# Editing a nanobody against a Gallaecimonas STAS domain-containing protein

The target, a STAS domain-containing protein from Gallaecimonas: MSLDIRWQSPELQLAGTLDRNTVPGLWQRRASFVGLKTLAVNGLDKVDTAGLAVLLDLCERYPEVRVTGASERLKKLAELGDLEDILPIEHS

The starting nanobody, numbered sequentially along its chain: QVQLQESGGGLVQAGGSLRLSCAASGNTDIYFREGWYRQAPGKEREFVASIILVKYRKYADSVKGRFTISRDNAKNTVYLQMNSLKPEDTAVYYCAVIDLKVNLEPKPRDYWGQGTQVTVSS

Computed backbone of the complex, before any changes:
């Protein structure tokens, strides 16, 4: 339903739903996260194709970023799409 | 539901080129993965090339540098340009897509075309 975006440099926290309806809000701010090093996604309940595309765009834009808190579903999607080299998920 | 129609197959001499097309119809914004697979007689179906999220291209090692996957968003059509063809490329080529509704389904749904024959003579 909604997406919560919390930027506390160098960490960007995303919570809620990241889908075609909520992506525009994140997309419009994509260049504003100067110094981004941690993309925390443990709060994401839902991610669709549009949501995954914007996550990948952020990771390409900020190449030192690490993705933390990825759900098993998000990890499976990255594997299914052969996207591990583009989506830098930290494994624990 | 998604329907896929392949075309462009045929007989070609080694070293030649062919361009396969896969026209998709269906009610979806974008597919998670669109790809080409092939199956030679008596062998398992194998991956050839894919586009993930309309942007990220992947290729089997055996076709890298010779084949190029692309799409036309306006026509909702995926292409496989096959250059420098070899007899070992002879196979039935299948178009396949994965439609992923991540927030609605636990498993991806895949759709397959009927296939188009490519025969490369020596």

All structures and binding effects here are model predictions, and experiments might show otherwise.

## CDR2 and its neighboring loops

What happens with L53P and E105D? In the starting design, our first incumbent, binder L53 in CDR2 rests against target T49 and L52, while binder E105 in CDR3 grazes target R73. Predicted binding is reduced, and the model cannot place the mutant reliably. Proline may distort CDR2, though either edit could be responsible.

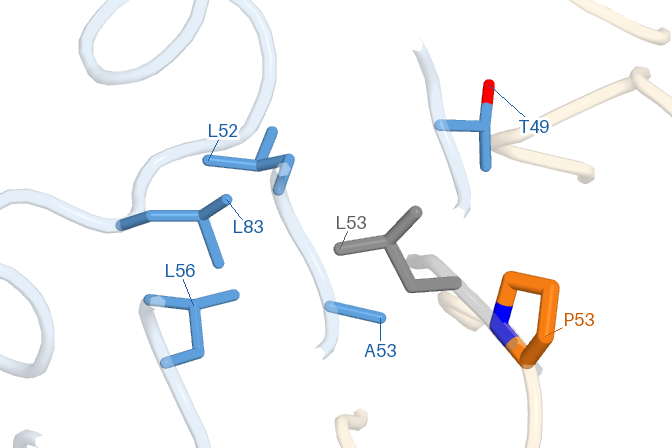
L53P overlaid on the incumbent's pose near target T49 and L52, with the old side chain gray, the new one orange and target residues blue. The close-ups each come from a single predicted structure, whose polar contacts are dashed; the text goes by what most predictions agree on, which may be fewer bonds.

How does the pair L53F and Y56F fare? Besides L53, this replaces binder Y56, which lies against target L56, E60, L83 and I86 and hydrogen-bonds to E60. The pair is expected to hurt, and no dependable pose emerges. Losing the tyrosine hydroxyl or crowding the loop with a new ring could each explain it.

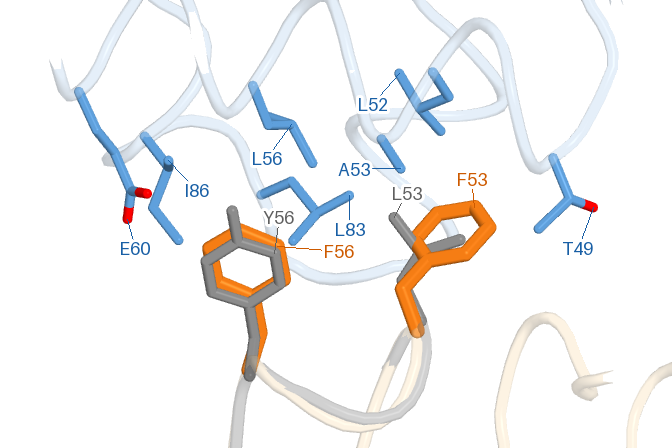
L53F and Y56F overlaid on the incumbent's pose near target L52, L56 and E60.

What about D29Y, F32M, I98V and P106D together? In CDR1, binder D29 forms a salt bridge with target R20, and F32 contacts target L52, L77, L80 and G81. In CDR3, I98 brushes target L80, and P106 has no lasting partner. Predicted binding is about unchanged, so the incumbent stays. Binder Y29 leans on target R20, M32 keeps only target L77 and G81, and V98 and D106 make no stable contact. New polar contacts elsewhere, including a salt bridge from binder K55 to target D57, may offset the losses.

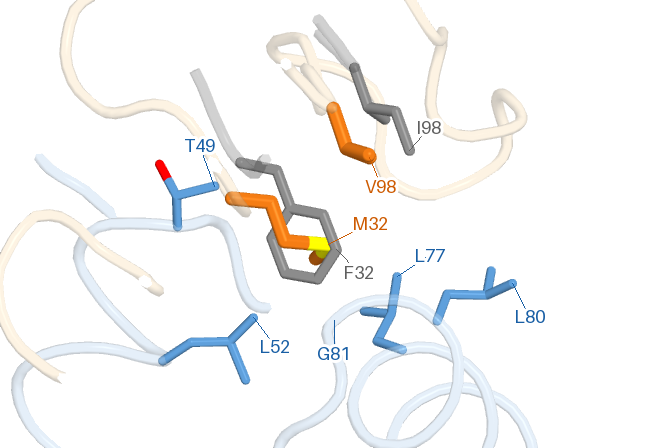
F32M and I98V near target L77, L80 and G81.

What does L53A do alone? It trims the leucine lying against target T49 and L52 to a methyl group. The mutant is less likely to bind, by the model, and its placement is uncertain. This helical patch probably needs more nonpolar surface than alanine offers.

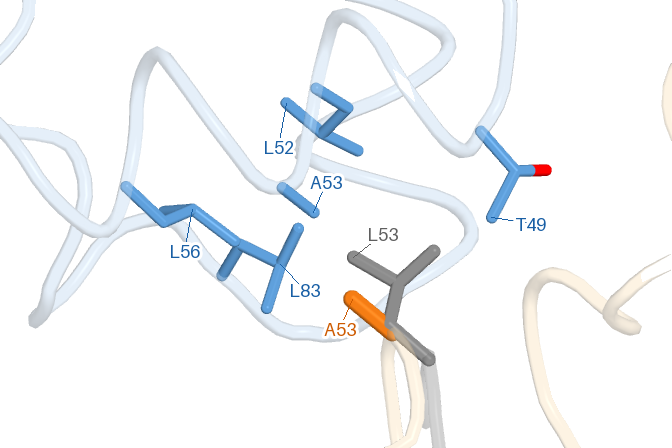
L53A near target T49, L52 and A53.

How do F32Y, Y56N, E105D and P108I combine? Binder F32 and Y56 both cover target leucines, while E105 and P108 only skim target R73 and L80, respectively. The set is predicted to be damaging and yields no trustworthy pose. A hydroxyl among leucines or the loss of the ring at binder 56 might be costly, but the edits cannot be separated.

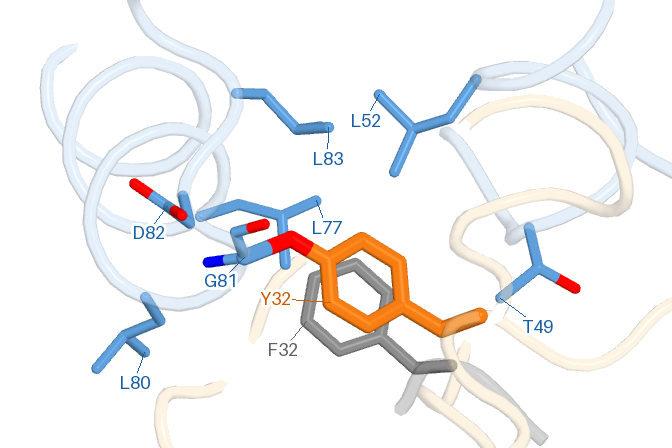
F32Y near target L52, L77 and L80.

And Y56S by itself? The binder's tyrosine spans target L56, E60, L83 and I86. This mutant underperforms in silico, with no well-defined pose. Serine keeps a hydroxyl but is probably too short to replace either the ring's packing or its hydrogen bond to target E60.

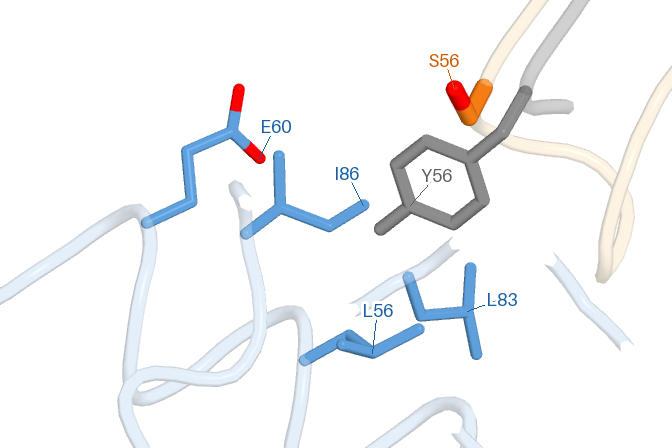
Y56S near target L56, E60, L83 and I86.

What follows from L53N with Y56Q? Both put amides in place of binder side chains that cover nonpolar target residues, including L52, L56 and L83. Predicted binding falls, and the model settles on no clear arrangement. Amides are likely poor partners for leucines, since burial costs them their hydrogen bonds to water.

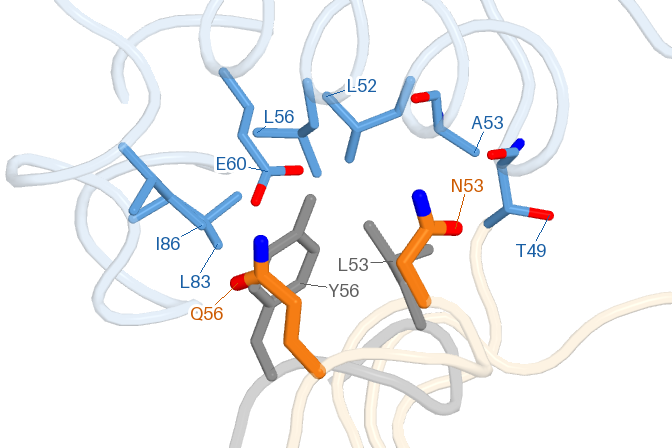
L53N and Y56Q near target L52, L56 and L83.

What if L53N is paired with E105P? Binder L53 sits on target T49 and L52, and E105 is at the fringe by target R73. The edits are expected to hurt, leaving the pose unresolved. The suspected cost of a small polar residue at binder 53 fits, although proline could also disturb CDR3.

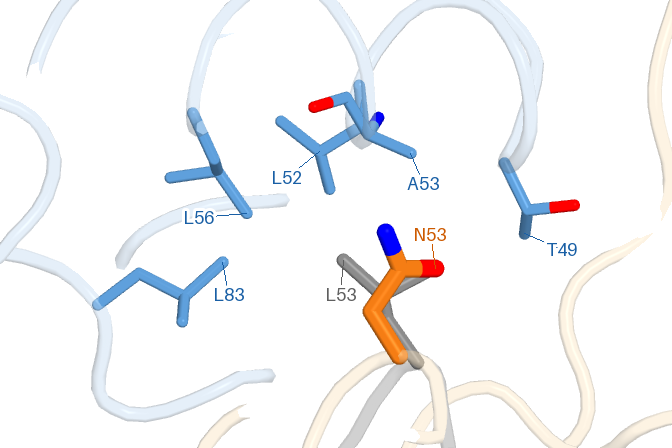
L53N near target T49, L52 and L56.

How does L53F do alongside P106D? Binder L53 touches target T49 and L52, whereas P106 has no consistent contact. The mutant underperforms in silico and cannot be positioned with confidence. P106D appeared earlier in a neutral set, so suspicion leans toward the phenylalanine, which may not fit in these surroundings.

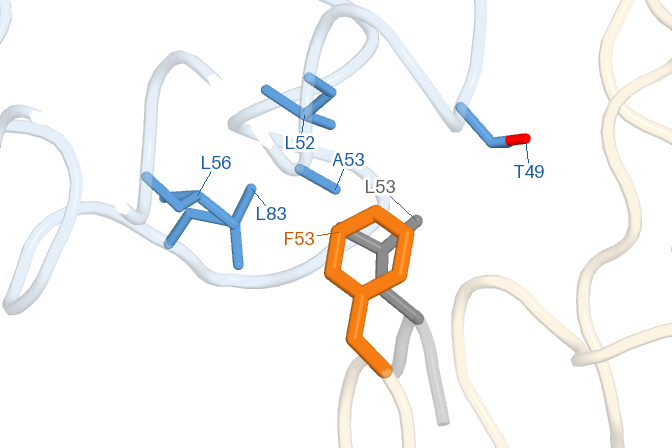
L53F near target T49, L52 and A53.

What do I52N and L53F do together? Binder I52 lies on target G81 and L83, next to L53 on target T49 and L52. Predicted binding is improved, and this mutant becomes the incumbent. Binder N52 hydrogen-bonds to the backbone of target G81, and F53 covers target T49, L52, A53, L56 and L83. Binder S50 gains a hydrogen bond to target D82, while K55 loses its salt bridge to target E60. Since both earlier L53F mutants fared worse, asparagine may give the ring room, though neither edit is tested alone.

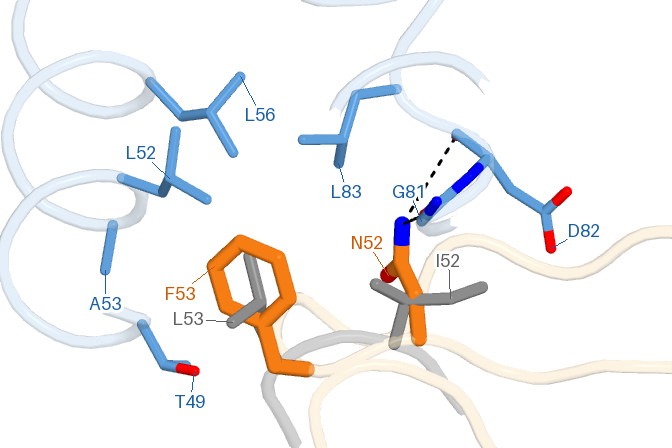
I52N and L53F near target L52, L56, G81 and L83.

## Around target L80, G81 and D82

What comes of F32L and V102M? Binder F32 contacts target L52, L77, L80 and G81, and V102 now has no regular partner. The pair is predicted to be tolerated, without displacing the incumbent. Binder L32 keeps only target L80 and G81, while M102 reaches target K46, V47 and D48. The gain may balance the loss, or neither may matter much.

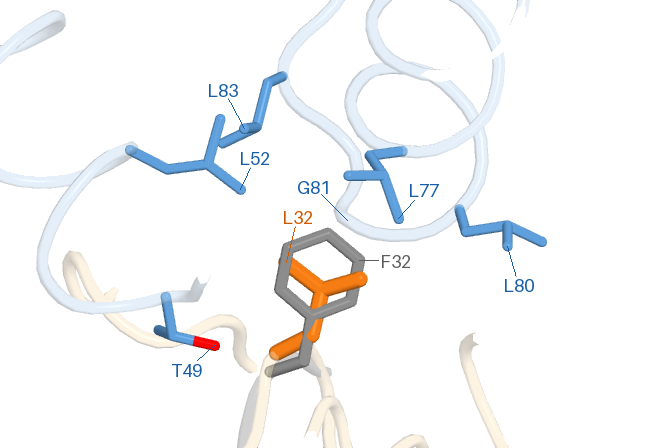
F32L near target L77, L80 and G81.

What about F32T, S50Q, N52Q and Y56F? Binder F32 covers the leucine patch, S50 hydrogen-bonds to target D82, and N52 to the backbone of target G81. Binder Y56 now hydrogen-bonds to target D85 and touches I86. The mutant is far less likely to bind, by the model, and has no credible pose. Three hydrogen bonds and a nonpolar contact are put at risk together, so no single cause stands out.

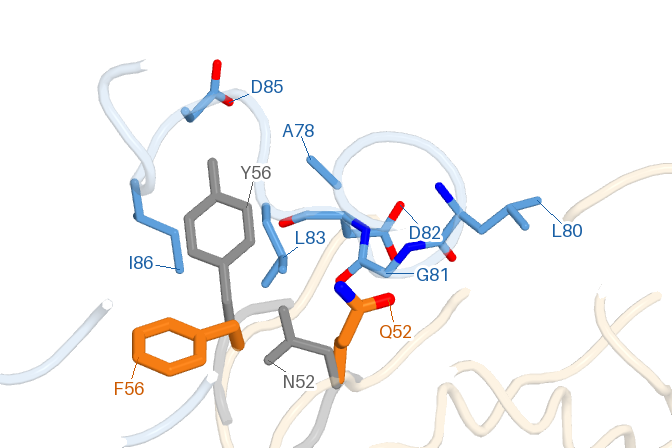
N52Q and Y56F overlaid on the incumbent's pose near target G81, D82 and D85.

What does R33Y change? Binder R33 lies along target G81 and D82 and forms a salt bridge with D82. Predicted binding is reduced. Tyrosine touches both residues but cannot form the salt bridge, and binder P106 loses a backbone hydrogen bond to target R73. A positive charge probably suits this spot better than a ring.

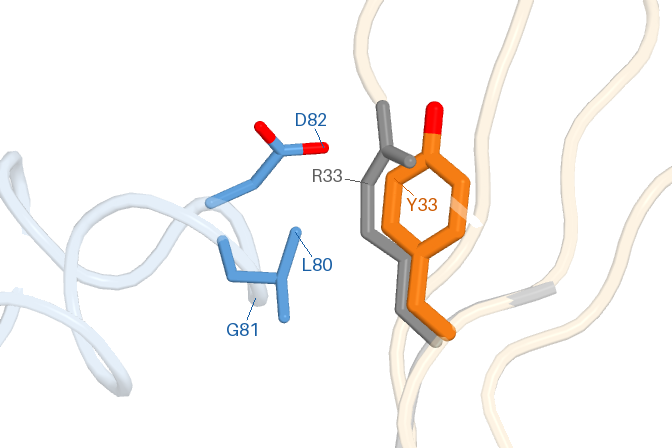
R33Y near target L80, G81 and D82.

## CDR3 and CDR1 around target D19, D48 and T49

What is the effect of P106Y? Binder P106 contributes only that backbone hydrogen bond to target R73. This mutant outperforms the incumbent in silico by a wide margin and replaces it. Y106 keeps the bond, lies across target T17, D19, K46 and V47, and hydrogen-bonds to D19. Binder L100 also gains backbone hydrogen bonds with target T49. The tyrosine probably anchors CDR3, with its ring covering unused surface and its hydroxyl meeting a carboxylate.

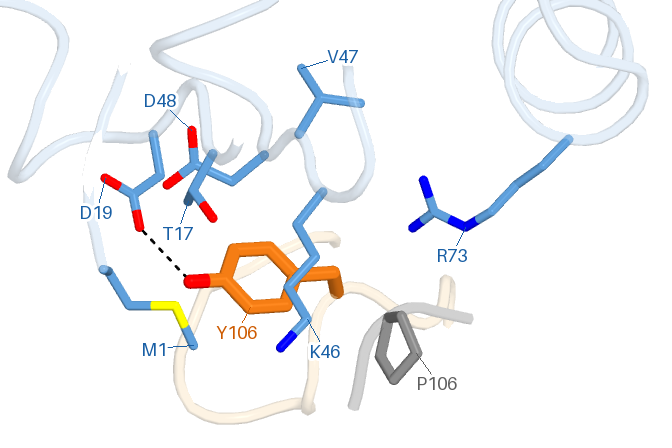
P106Y near target T17, D19, K46 and V47.

How do I30N and L104P fare? Binder I30 just grazes target T49, and L104 has no persistent contact. The pair is expected to hurt. N30 also merely grazes the target, P104 stays clear, and binder V102 picks up target R20. These contacts do not explain the result.

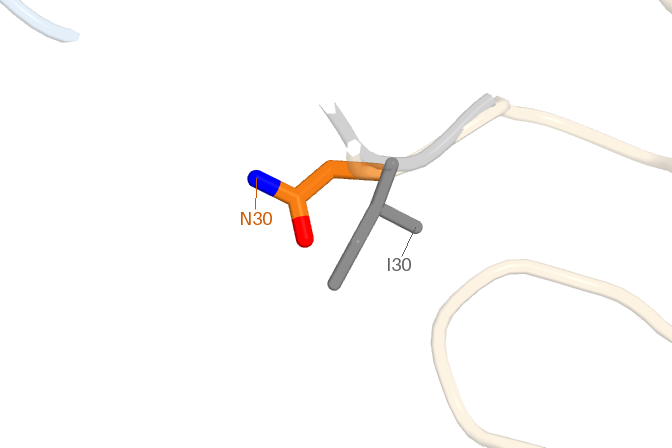
I30N, with no target residue close enough to be drawn.

What about Y56R with L100I? Binder Y56 hydrogen-bonds to target D85. Binder L100 contacts target D48 and L77, and its backbone bonds to T49. The combination is predicted to be damaging. R56 forms a salt bridge with target D85 and touches I86, while I100 keeps the packing but loses the bonds to target T49. Isoleucine's branch near the backbone may shift the loop, although CDR2 also loses contacts with target L56 and D82.

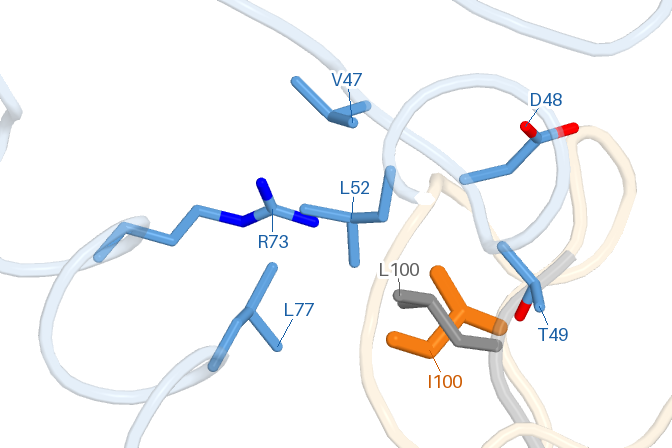
L100I near target D48, T49 and L77.

What do I30N, F32L, R33K and V54I do as a set? Binder I30 skims target T49, F32 covers the leucine patch, R33 pairs with target D82, and V54 touches target L56. The set is predicted to be advantageous, and all its edits pass into the new incumbent.

Binder N30 now hydrogen-bonds to target R20 and T49 and rests on D48. L32 contacts target L80 and G81, K33 keeps the salt bridge and bonds to the backbone of target L80, and I54 extends to target L83. Binder D29 trades its salt bridge for backbone hydrogen bonds to target R20 and T49, while S50 and N52 lose bonds to target D82. CDR1 may be seated better, but no edit can take the credit alone, and N30 made no such bonds in the earlier mutant.

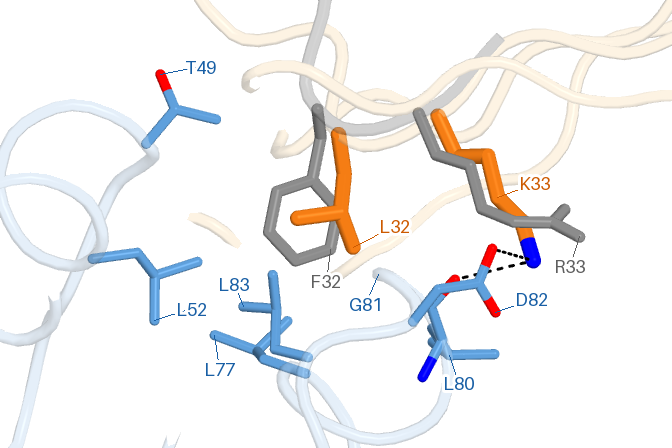
F32L and R33K near target L80, G81 and D82.

What happens with Y106G? Binder Y106 hydrogen-bonds to target D19 and covers D19, K46, V47 and D48. Predicted binding is sharply reduced. Glycine only brushes target R73, and binder N30 loses contact with target D48. With the P106Y result, this suggests that the tyrosine side chain itself matters, beyond simply removing proline.

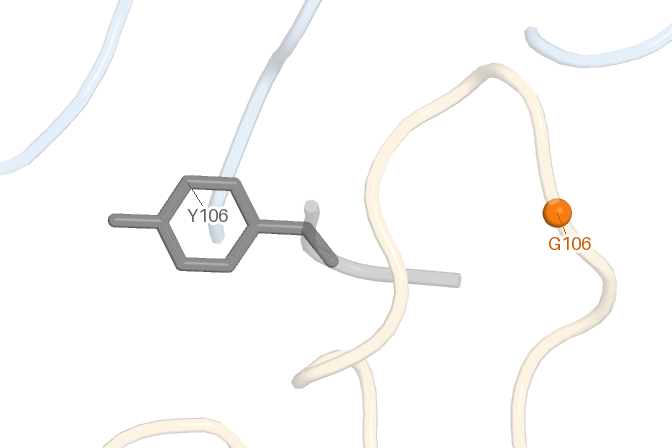
Y106G, with the earlier binder overlaid on the new pose and no target residue close enough to be drawn.

And what does L100K do? Binder L100 sits against target D48 and T49. The edit is expected to hurt badly. Despite the nearby aspartate, lysine forms no salt bridge and scarcely reaches target T49. Binder D29 and N30 also lose their hydrogen bonds to target R20. Leucine's particular shape probably helps seat CDR3 and CDR1 together.

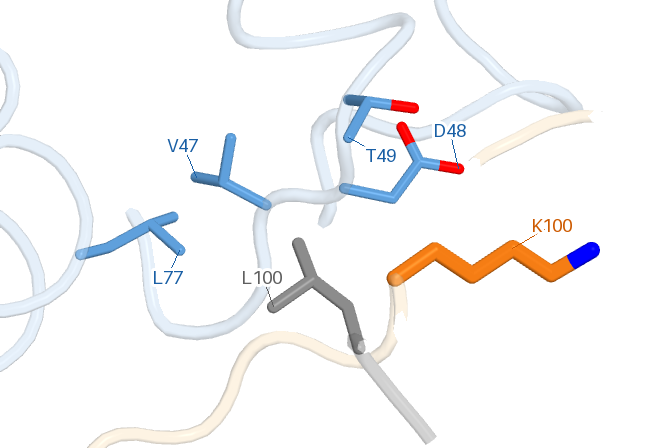
L100K near target D48, T49 and L77.

## What this target wants

The best design overall carries I30N, F32L, R33K, I52N, L53F, V54I and P106Y. Its modelled interface is confident, and its predicted binding is far better than the starting design's.

Its sequence: QVQLQESGGGLVQAGGSLRLSCAASGNTDNYLKEGWYRQAPGKEREFVASINFIKYRKYADSVKGRFTISRDNAKNTVYLQMNSLKPEDTAVYYCAVIDLKVNLEYKPRDYWGQGTQVTVSS

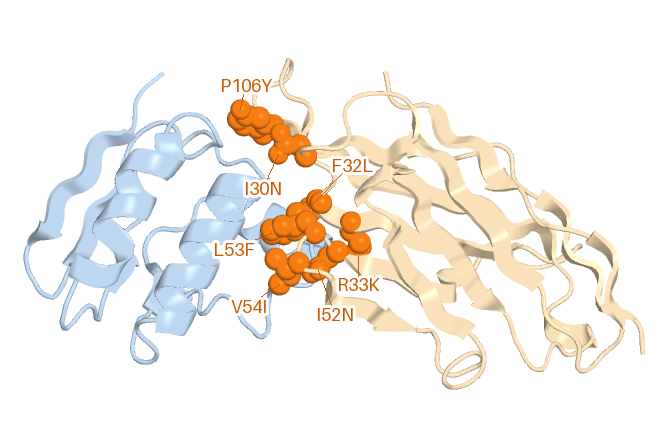
The final complex, with the target pale blue, the binder pale orange and side chains that differ from the start as orange spheres.

The predictions favor tyrosine at binder 106, covering target K46 to D48 and bonding to D19, and leucine at binder 100 against target D48 and T49. These have the clearest support from single edits.

On the target's nonpolar patch around L52, L56 and L83, they favor substantial hydrophobic side chains at binder 53 and 54, with F53 succeeding only alongside N52, which bonds to the backbone of target G81. Binder 32 appears to accept leucine, methionine or phenylalanine. Target D82 favors a positive charge at binder 33 and also pairs with binder K58. Binder N30 can hydrogen-bond to target R20 and T49, depending on its surroundings.

The predictions argue against small or polar residues at binder 53, lysine at 100, glycine at 106 and losing the charge at 33. They also favor keeping tyrosine at binder 56, since every mutant that replaced it fared worse.